The starting design was a nanobody modelled against a PAAR domain-containing protein from Pseudomonas, lying across a target helix and reaching onto the neighbouring loops and strand. All structures and binding outcomes described here were computed, with no measured affinities behind them.

Target sequence: MEQAAPRLYTNEVSPEFLQTLDKSHFTEQRLADFHEDALAIVNQRQAYIKAHPPVAIYRVAAEGSQTRNGGVIQQATTAREFKLDNGQQVRAAQKGDYAVYADGSKAQIVTGAGEGNSHVALVGSRLSNGDEIINTPQGGCVFIAREGVLLAEDFLPAIERVEKHQ

Starting nanobody: QVQLVESGGGLVQPGGSLRLSCAASGFFFSQYDMIWVRQAPGKGPEWIAYIFPGLTKIRDDSTKGRFTISRDNAKNTLYLQMTSLKPEDTALYYCARLNFRYLRLDYRGPGTQVTVSS

The two are predicted to dock like this:
């Protein structure tokens, strides 16, 4: 039977999509039904998201992710799996996993979401040969960048060599 | 799979301090709201401290400043620093992941017992 190729996702999203990232599924009347402690949390969270709206996303890379120069992540080593729209199961990739090219050569993933996020690879992760991951077959697992909130220093760090002499 | 495992509970004298830990795995910890909940025998659960995703630390006002929530995203660990403990703080303490979209606790740990007694 027909075997559909998986859809590929990028970090490029509409402003309308960004606005959906903080949408809650409760009404003000449901809020009034909650315990007082829950209301305090909601109020502080609402203040936080108002002050720091989403400005970008970074999607988790997985087996099937492609790189700009024609590499593909064929085998990933994390325990985190996703079920794709076509029914396929794929693993999230991480720093140290390889992209494999048509000529059989490989390049290692060298940047990702940082130590605090188990160095999971992202759309935008760099490879040891200077290549870059440009898409992923899973769309739902994302990191959100917010206005005025710094990402960790090791979240997709710049690869450029620091000058060793002054 | 999501897993949360608490530690650091025990028997402590009134006025004492404890630091509870919650080890998280199976999800991208830094991207989730986390909460400490306690439940004393015969009472309903009480939401005592919460922290937003990212690096923001939030103080809990329900304990009048005695408890402080924090997280270490590099270690996938949530903390509750408890001070000036009272017998009324005796309870099972557990961490939970808060699904803010639905305002629901979607995963919780088994908890760690805190007993404040002389």
């Amino acid at each position: 039977m027909e075997q559909a190729a998986p859809r590929l996702y990028t970090n490029e999203v509409s402003p309308e999509f960004l606005q959906t990232l903080d949408k809650s599924h409760f009404t003000e009347q449901r809020l009034a039904d909650f315990h007082e402690d829950a209301l305090a949390i909601v109020n502080q969270r609402q203040a936080y998201i108002k002050a720091h709206p989403p400005v970008a996303i970074y999607r988790v890379a997985a087996e099937g992710s492609q790189t700009r120069n024609g590499g593909v992540i064929q085998q990933a080593t994390t325990a985190r799996e996703f079920k794709l729209d076509n029914g396929q199961q794929v693993r999230a990739a991480q720093k140290g996993d390889y992209a494999v090219y048509a000529d059989g050569s490989k390049a290692q993933i060298v940047t990702g979401a940082g130590e605090g996020n188990s160095h999971v690879a992202l759309v935008g992760s760099r490879l040891s040969n200077g290549d870059e991951i440009i898409n992923t077959p899973q769309g739902g697992c994302v990191f959100i960048a917010r206005e005025g909130v710094l990402l960790a220093e090791d979240f997709l760090p710049a690869i450029e060599r620091v000058e060793k002499h002054q | 799979q999501v897993q949360l495992v608490e530690s650091g509970g025990g028997l402590v004298q009134p006025g004492g301090s404890l630091r509870l830990s919650c080890a998280a795995s199976g999800f991208f910890f830094s991207q989730y709201d986390m909460i400490w909940v306690r439940q004393a025998p015969g009472k309903g659960p009480e939401w005592i401290a919460y922290i937003f995703p990212g690096l923001t630390k939030i103080r809990d006002d329900s304990t009048k400043g005695r408890f402080t929530i924090s997280r270490d995203n590099a270690k996938n660990t949530l903390y509750l620093q408890m001070t000036s403990l009272k017998p009324e703080d005796t309870a099972l303490y557990y961490c939970a992941r808060l699904n803010f979209r639905y305002l629901r606790l979607d995963y919780r740990g088994p908890g760690t017992q805190v007993t404040v007694s002389s």

Residues are numbered sequentially along each chain, not by an antibody scheme. The nanobody's framework Trp47 and CDR2 residues Tyr50 and Phe52 covered the helical face formed by target Ile41, Gln44, Arg45 and Tyr48. In CDR1, Asp33 made a salt bridge to target Arg45, while Phe28 lay in a hydrophobic patch of target Val60, Val120, Cys141 and Phe143. In CDR3, Phe100 met target Val42 and Arg45, Arg101 and Tyr102 rested against target His25, and Leu103 touched target Phe26 and Phe34. Each mutant was made from, and compared with, the best design so far, called the parent.

The first mutant, F28I with R101Y, was a poorer predicted binder. It could not be placed reliably on the target, so only the parent's contacts offered clues. Isoleucine may have covered the hydrophobic patch less well than the Phe28 ring, and tyrosine may have failed to replace the hydrogen bond from Arg101 to target His25.

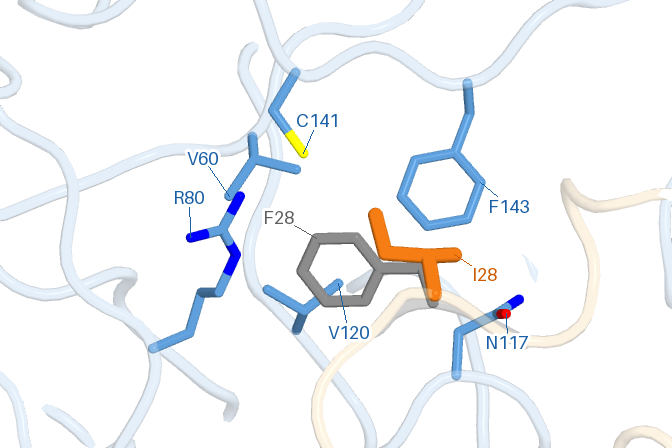
F28I overlaid on the parent's pose near target Val60, Val120 and Phe143, with the old side chain gray, the new one orange and target residues blue. Dashes in these pictures mark polar contacts in a single prediction; a bond that most other predictions lack is treated as absent in the text.

With F28M, I35V and R101L, the nanobody was predicted to bind more weakly, and its position was uncertain. Methionine kept position 28 hydrophobic but lacked a flat ring, and leucine had no side-chain donor for target His25. Binder Ile35 had made no consistent target contact. The three effects could not be separated.

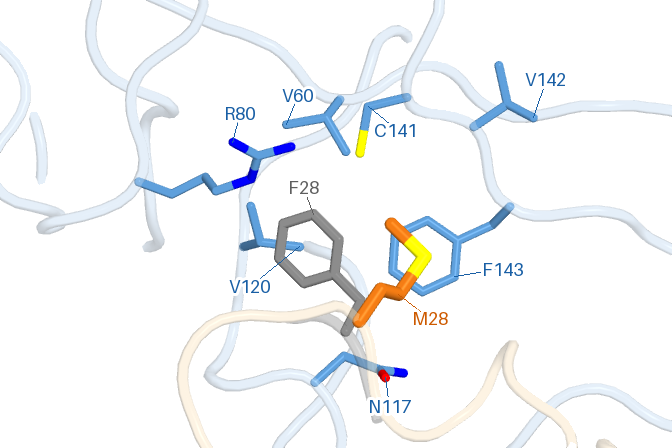
F28M overlaid on the parent's pose among target Val60, Val120, Cys141 and Phe143.

Y50D caused the modelled interface to deteriorate. Tyr50 in CDR2 had lain against target Ile41 and Gln44 and hydrogen-bonded to the latter. No dependable pose emerged, but a short, charged aspartate would probably cover nonpolar Ile41 poorly.

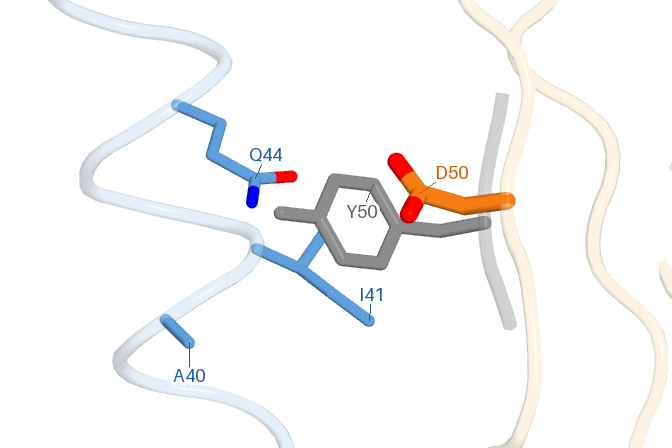
Y50D beside target Ala40, Ile41 and Gln44.

F100M gave a better predicted binder and became the parent. Methionine kept this CDR3 position's contacts with target Val42 and Arg45 and also reached Ile41, suggesting that a flexible chain followed the helix surface better than a rigid ring. Elsewhere, binder Trp47 met target Phe34, and binder Leu103 gained packing and a backbone hydrogen bond with target Arg30.

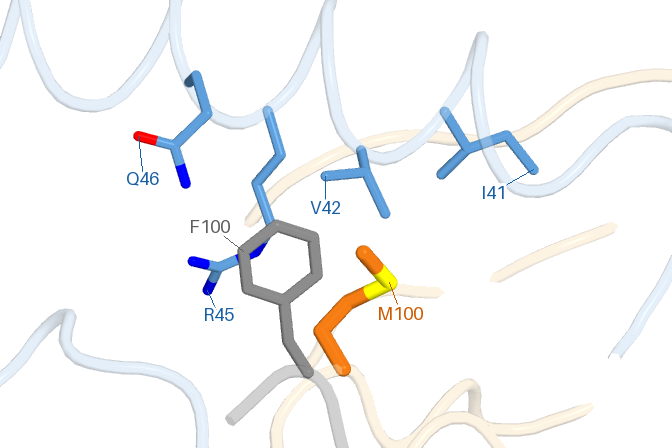
F100M against target Ile41, Val42 and Arg45.

The mutant pairing F29L with Y50K was predicted to bind far more weakly and had no reliable placement. Binder Phe29 had only grazed target Gly116 and Asn117, whereas Tyr50 had engaged Ile41 and Gln44 on the target helix. Exchanging that ring for a charge was the likelier cause, as with Y50D, although F29L may have disturbed CDR1.

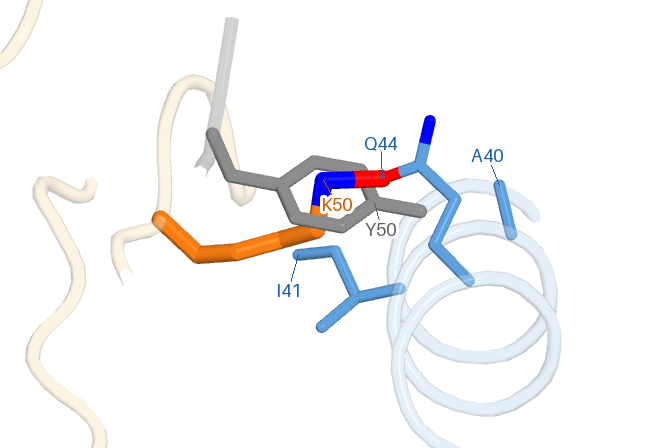
Y50K beside target Ala40, Ile41 and Gln44.

When D33E, F52P and R104A were combined, the modelled interface improved, and all three were carried forward. Glu33 kept the salt bridge to target Arg45 without aspartate's packing. Pro52 touched only target Tyr48, where phenylalanine had also met Gln44 and Arg45. Ala104 gave up glancing contacts with target Arg30 and Phe34, perhaps easing repulsion between the arginines. Binder Tyr50 gained target Arg45, and the Met100 backbone bonded to target Ser24. Against this, Met100 and Leu103 lost packing on target Ile41 and Arg30 respectively, and framework Glu46 approached the like-charged target Asp37. No single edit could be credited.

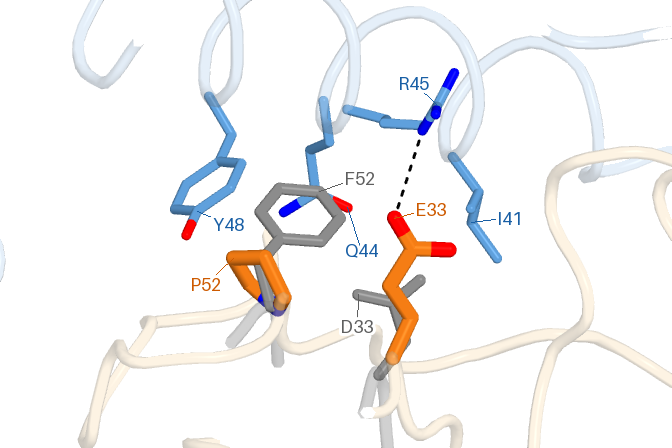
F52P and D33E with target Ile41, Gln44, Arg45 and Tyr48.

The reversion E33D was predicted to bind more tightly and was kept. Both acids paired with target Arg45, but with aspartate, binder Trp47 settled against target Asp37 and the unfavorable approach of binder Glu46 to that residue was relieved. The shorter side chain may have seated the nanobody better. The preceding gain thus appeared to come from F52P, R104A or both.

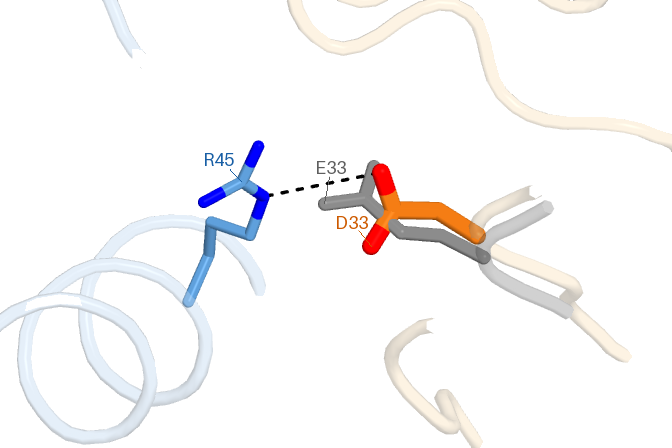
E33D facing target Arg45.

L55I left predicted binding about the same, so the parent was retained. Either isomer rested on target Tyr48 from CDR2, and an added contact between binder Pro53 and that ring brought no clear benefit.

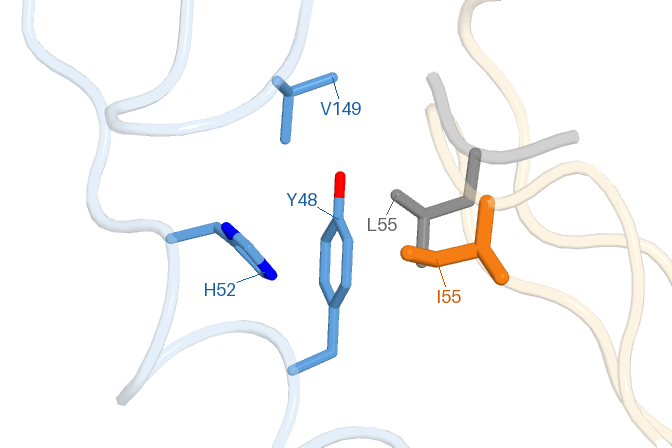
L55I near target Tyr48, His52 and Val149.

Together, F28D, R101I and L103Q made a far poorer predicted binder with no trustworthy pose. Phe28 had occupied the hydrophobic patch and touched target Arg80, Arg101 had held target His25 through side chain and backbone, and Leu103 had nestled against target Phe26, Phe34 and Val42. Offering polar groups to two nonpolar surfaces while removing a hydrogen-bonding side chain plausibly harmed several sites at once.

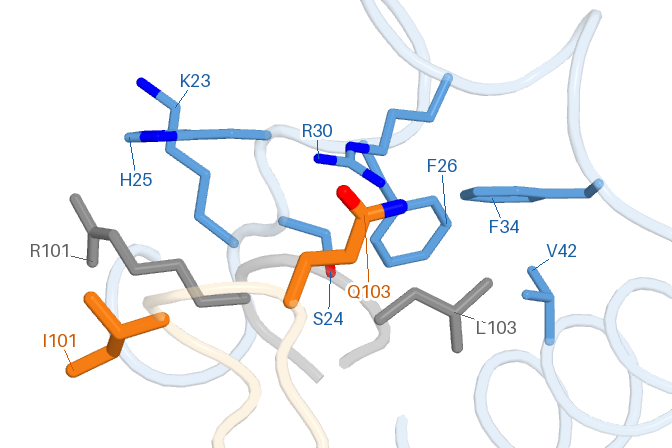
L103Q and R101I overlaid on the parent's pose near target His25, Phe26, Phe34 and Val42.

With D33Y, the modelled interface deteriorated. Tyrosine lay against target Ile41 and Arg45 but could not form the salt bridge. Binder Trp47 gained target Phe34 and His35, and Tyr50 bonded to target Gln44. However, hydrogen bonds from binder Gln31 to target Ile144 and from Trp47 to target Asp37 vanished, as did binder Ile35's contact with target Ile41. The added packing apparently did not repay the lost charge pairing and hydrogen bonds.

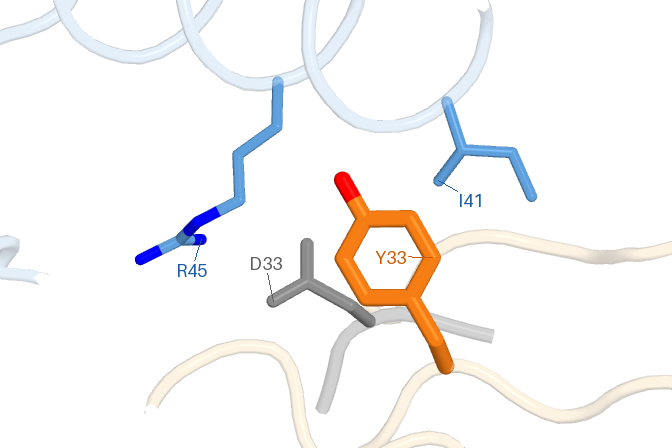
D33Y against target Ile41 and Arg45.

L55A made little difference to predicted binding, and leucine stayed. Alanine only brushed target Tyr48, where leucine had packed, implying that this side-chain contact contributed little.

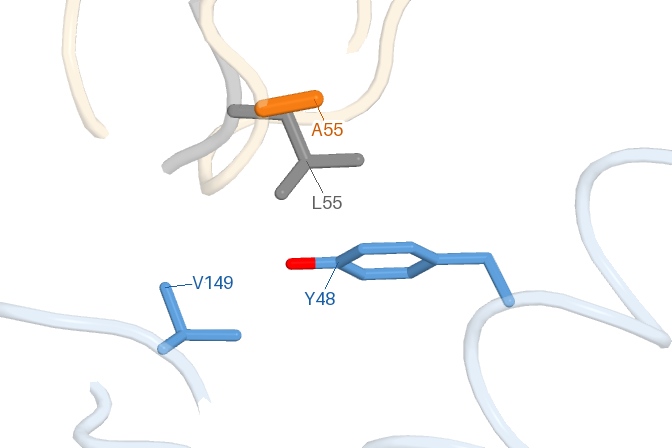
L55A near target Tyr48 and Val149.

The mutant carrying G26Q, F28V and Y102W was predicted to bind much more weakly and could not be positioned with confidence. In the parent, the Gly26 backbone had bonded to target Arg80, Phe28 had covered the adjoining patch, and Tyr102 had leaned on target His25. Valine may have underfilled the patch, though a less flexible backbone at 26 or extra bulk at 102 could also have mattered.

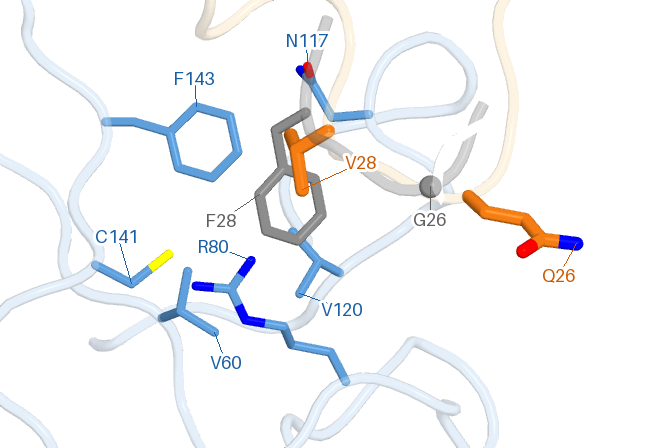
F28V and G26Q with target Val60, Arg80, Val120 and Phe143.

M100H with Y102V produced a better predicted binder, which became the parent. His100 kept the contact with target Arg45 and the backbone bond to Ser24, left Val42, and instead touched Asp22 and hydrogen-bonded to the Leu21 backbone, a bond that methionine's side chain could not donate. Val102 had no lasting target contact, and neither it nor binder Arg101 now packed against target His25. The new bond may have outweighed these losses, but neither edit was tested alone.

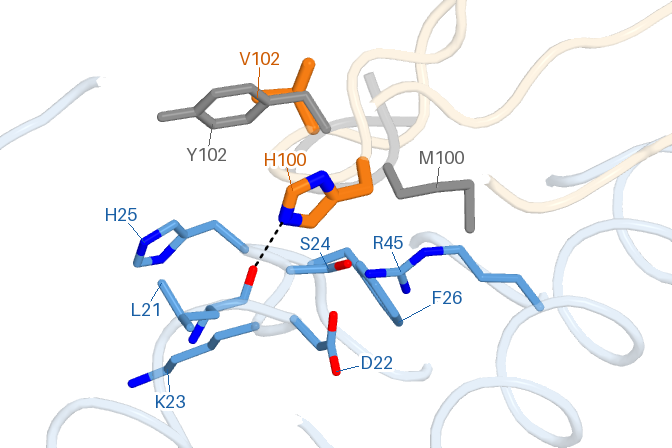
M100H and Y102V with target Leu21, Asp22, Ser24, His25 and Arg45.

After G54H, the modelled interface deteriorated sharply, leaving no well-defined pose. The backbone of Gly54 in CDR2 had hydrogen-bonded to target Tyr48. Glycine permits turns that other residues resist, so histidine may have distorted the loop or simply lacked room.

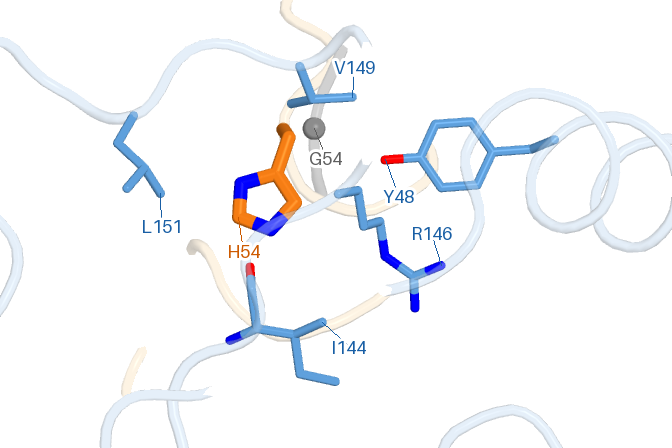
G54H overlaid on the parent's pose near target Tyr48, Ile144, Arg146 and Val149.

P52S and P53M together yielded a much poorer predicted binder whose placement was unresolved. Binder Pro52 had rested on target Tyr48, and Pro53 had scarcely reached it. Such modest contacts did not explain so large a loss; the prolines may have held CDR2 in shape.

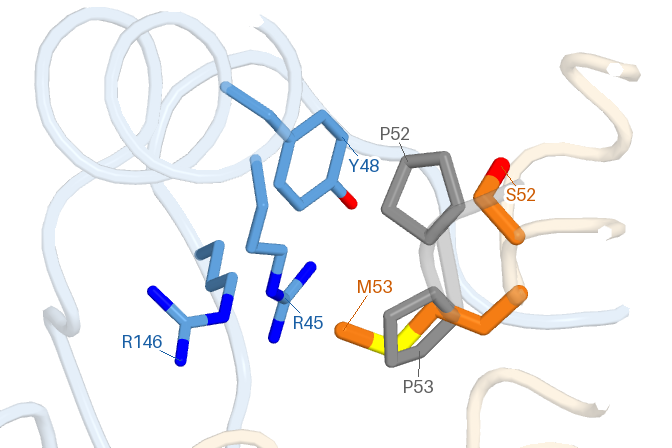
P53M and P52S near target Arg45, Tyr48 and Arg146.

The combination of I35V, L55Y and L98E was predicted to bind far more weakly, again without a credible pose. Binder Ile35 had contacted target Ile41, Leu55 had met target Tyr48, and Leu98 had skimmed target Arg45. Although glutamate could in principle pair with that arginine, it may have been costly to bury. Shortening residue 35 or enlarging residue 55 could also have contributed.

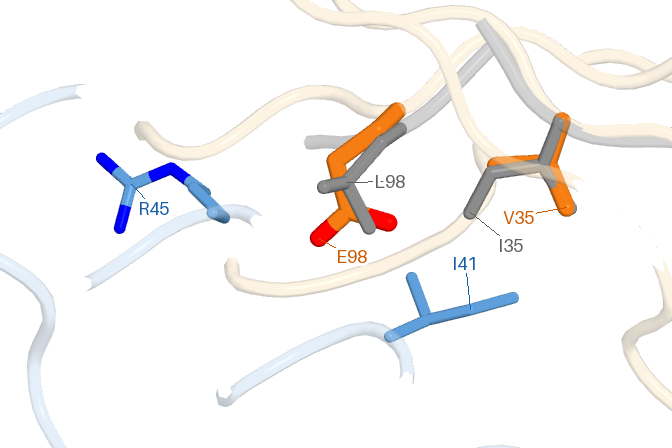
L98E and I35V overlaid on the parent's pose beside target Ile41 and Arg45.

The best design overall was therefore the M100H and Y102V mutant, which differed from the start by F52P, F100H, Y102V and R104A. It was a far better predicted binder than the starting nanobody, and its interface was modelled with confidence.

Final nanobody: QVQLVESGGGLVQPGGSLRLSCAASGFFFSQYDMIWVRQAPGKGPEWIAYIPPGLTKIRDDSTKGRFTISRDNAKNTLYLQMTSLKPEDTALYYCARLNHRVLALDYRGPGTQVTVSS

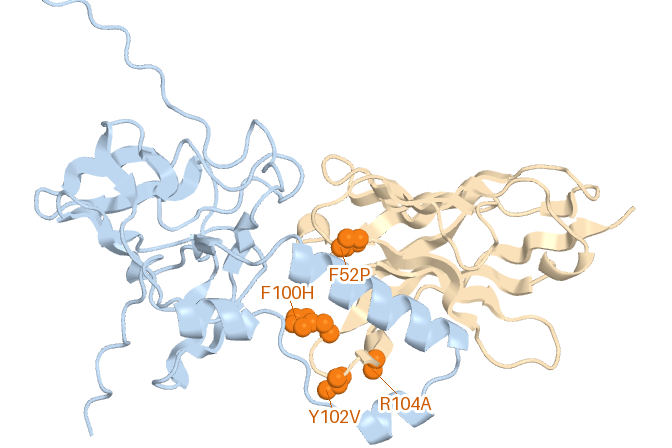
The final complex, with the target pale blue, the nanobody pale orange and side chains that differ from the start as orange spheres.

Against this target, the predictions favored a binder that gripped the helix and held a hydrophobic patch with each of CDR1 and CDR3. At the helix, this meant a short acid, Asp33, for target Arg45, the aromatic Trp47 and Tyr50 over target Ile41, and a compact Pro52, Pro53 and Gly54 segment at target Tyr48. The patches were served by the Phe28 ring near target Phe143 and nonpolar Leu103 near target Phe26, although these two were changed only alongside other edits and Trp47 was never varied. CDR3 fared best with His100 and Arg101 hydrogen-bonding to the target stretch from Leu21 to His25, and with small, neutral residues at 102 and 104. Binder position 55 tolerated isoleucine or alanine. The predictions disfavored a charge at binder position 50, tyrosine in place of the acid at 33, bulk at 54, loss of both CDR2 prolines, and every combination that removed Phe28.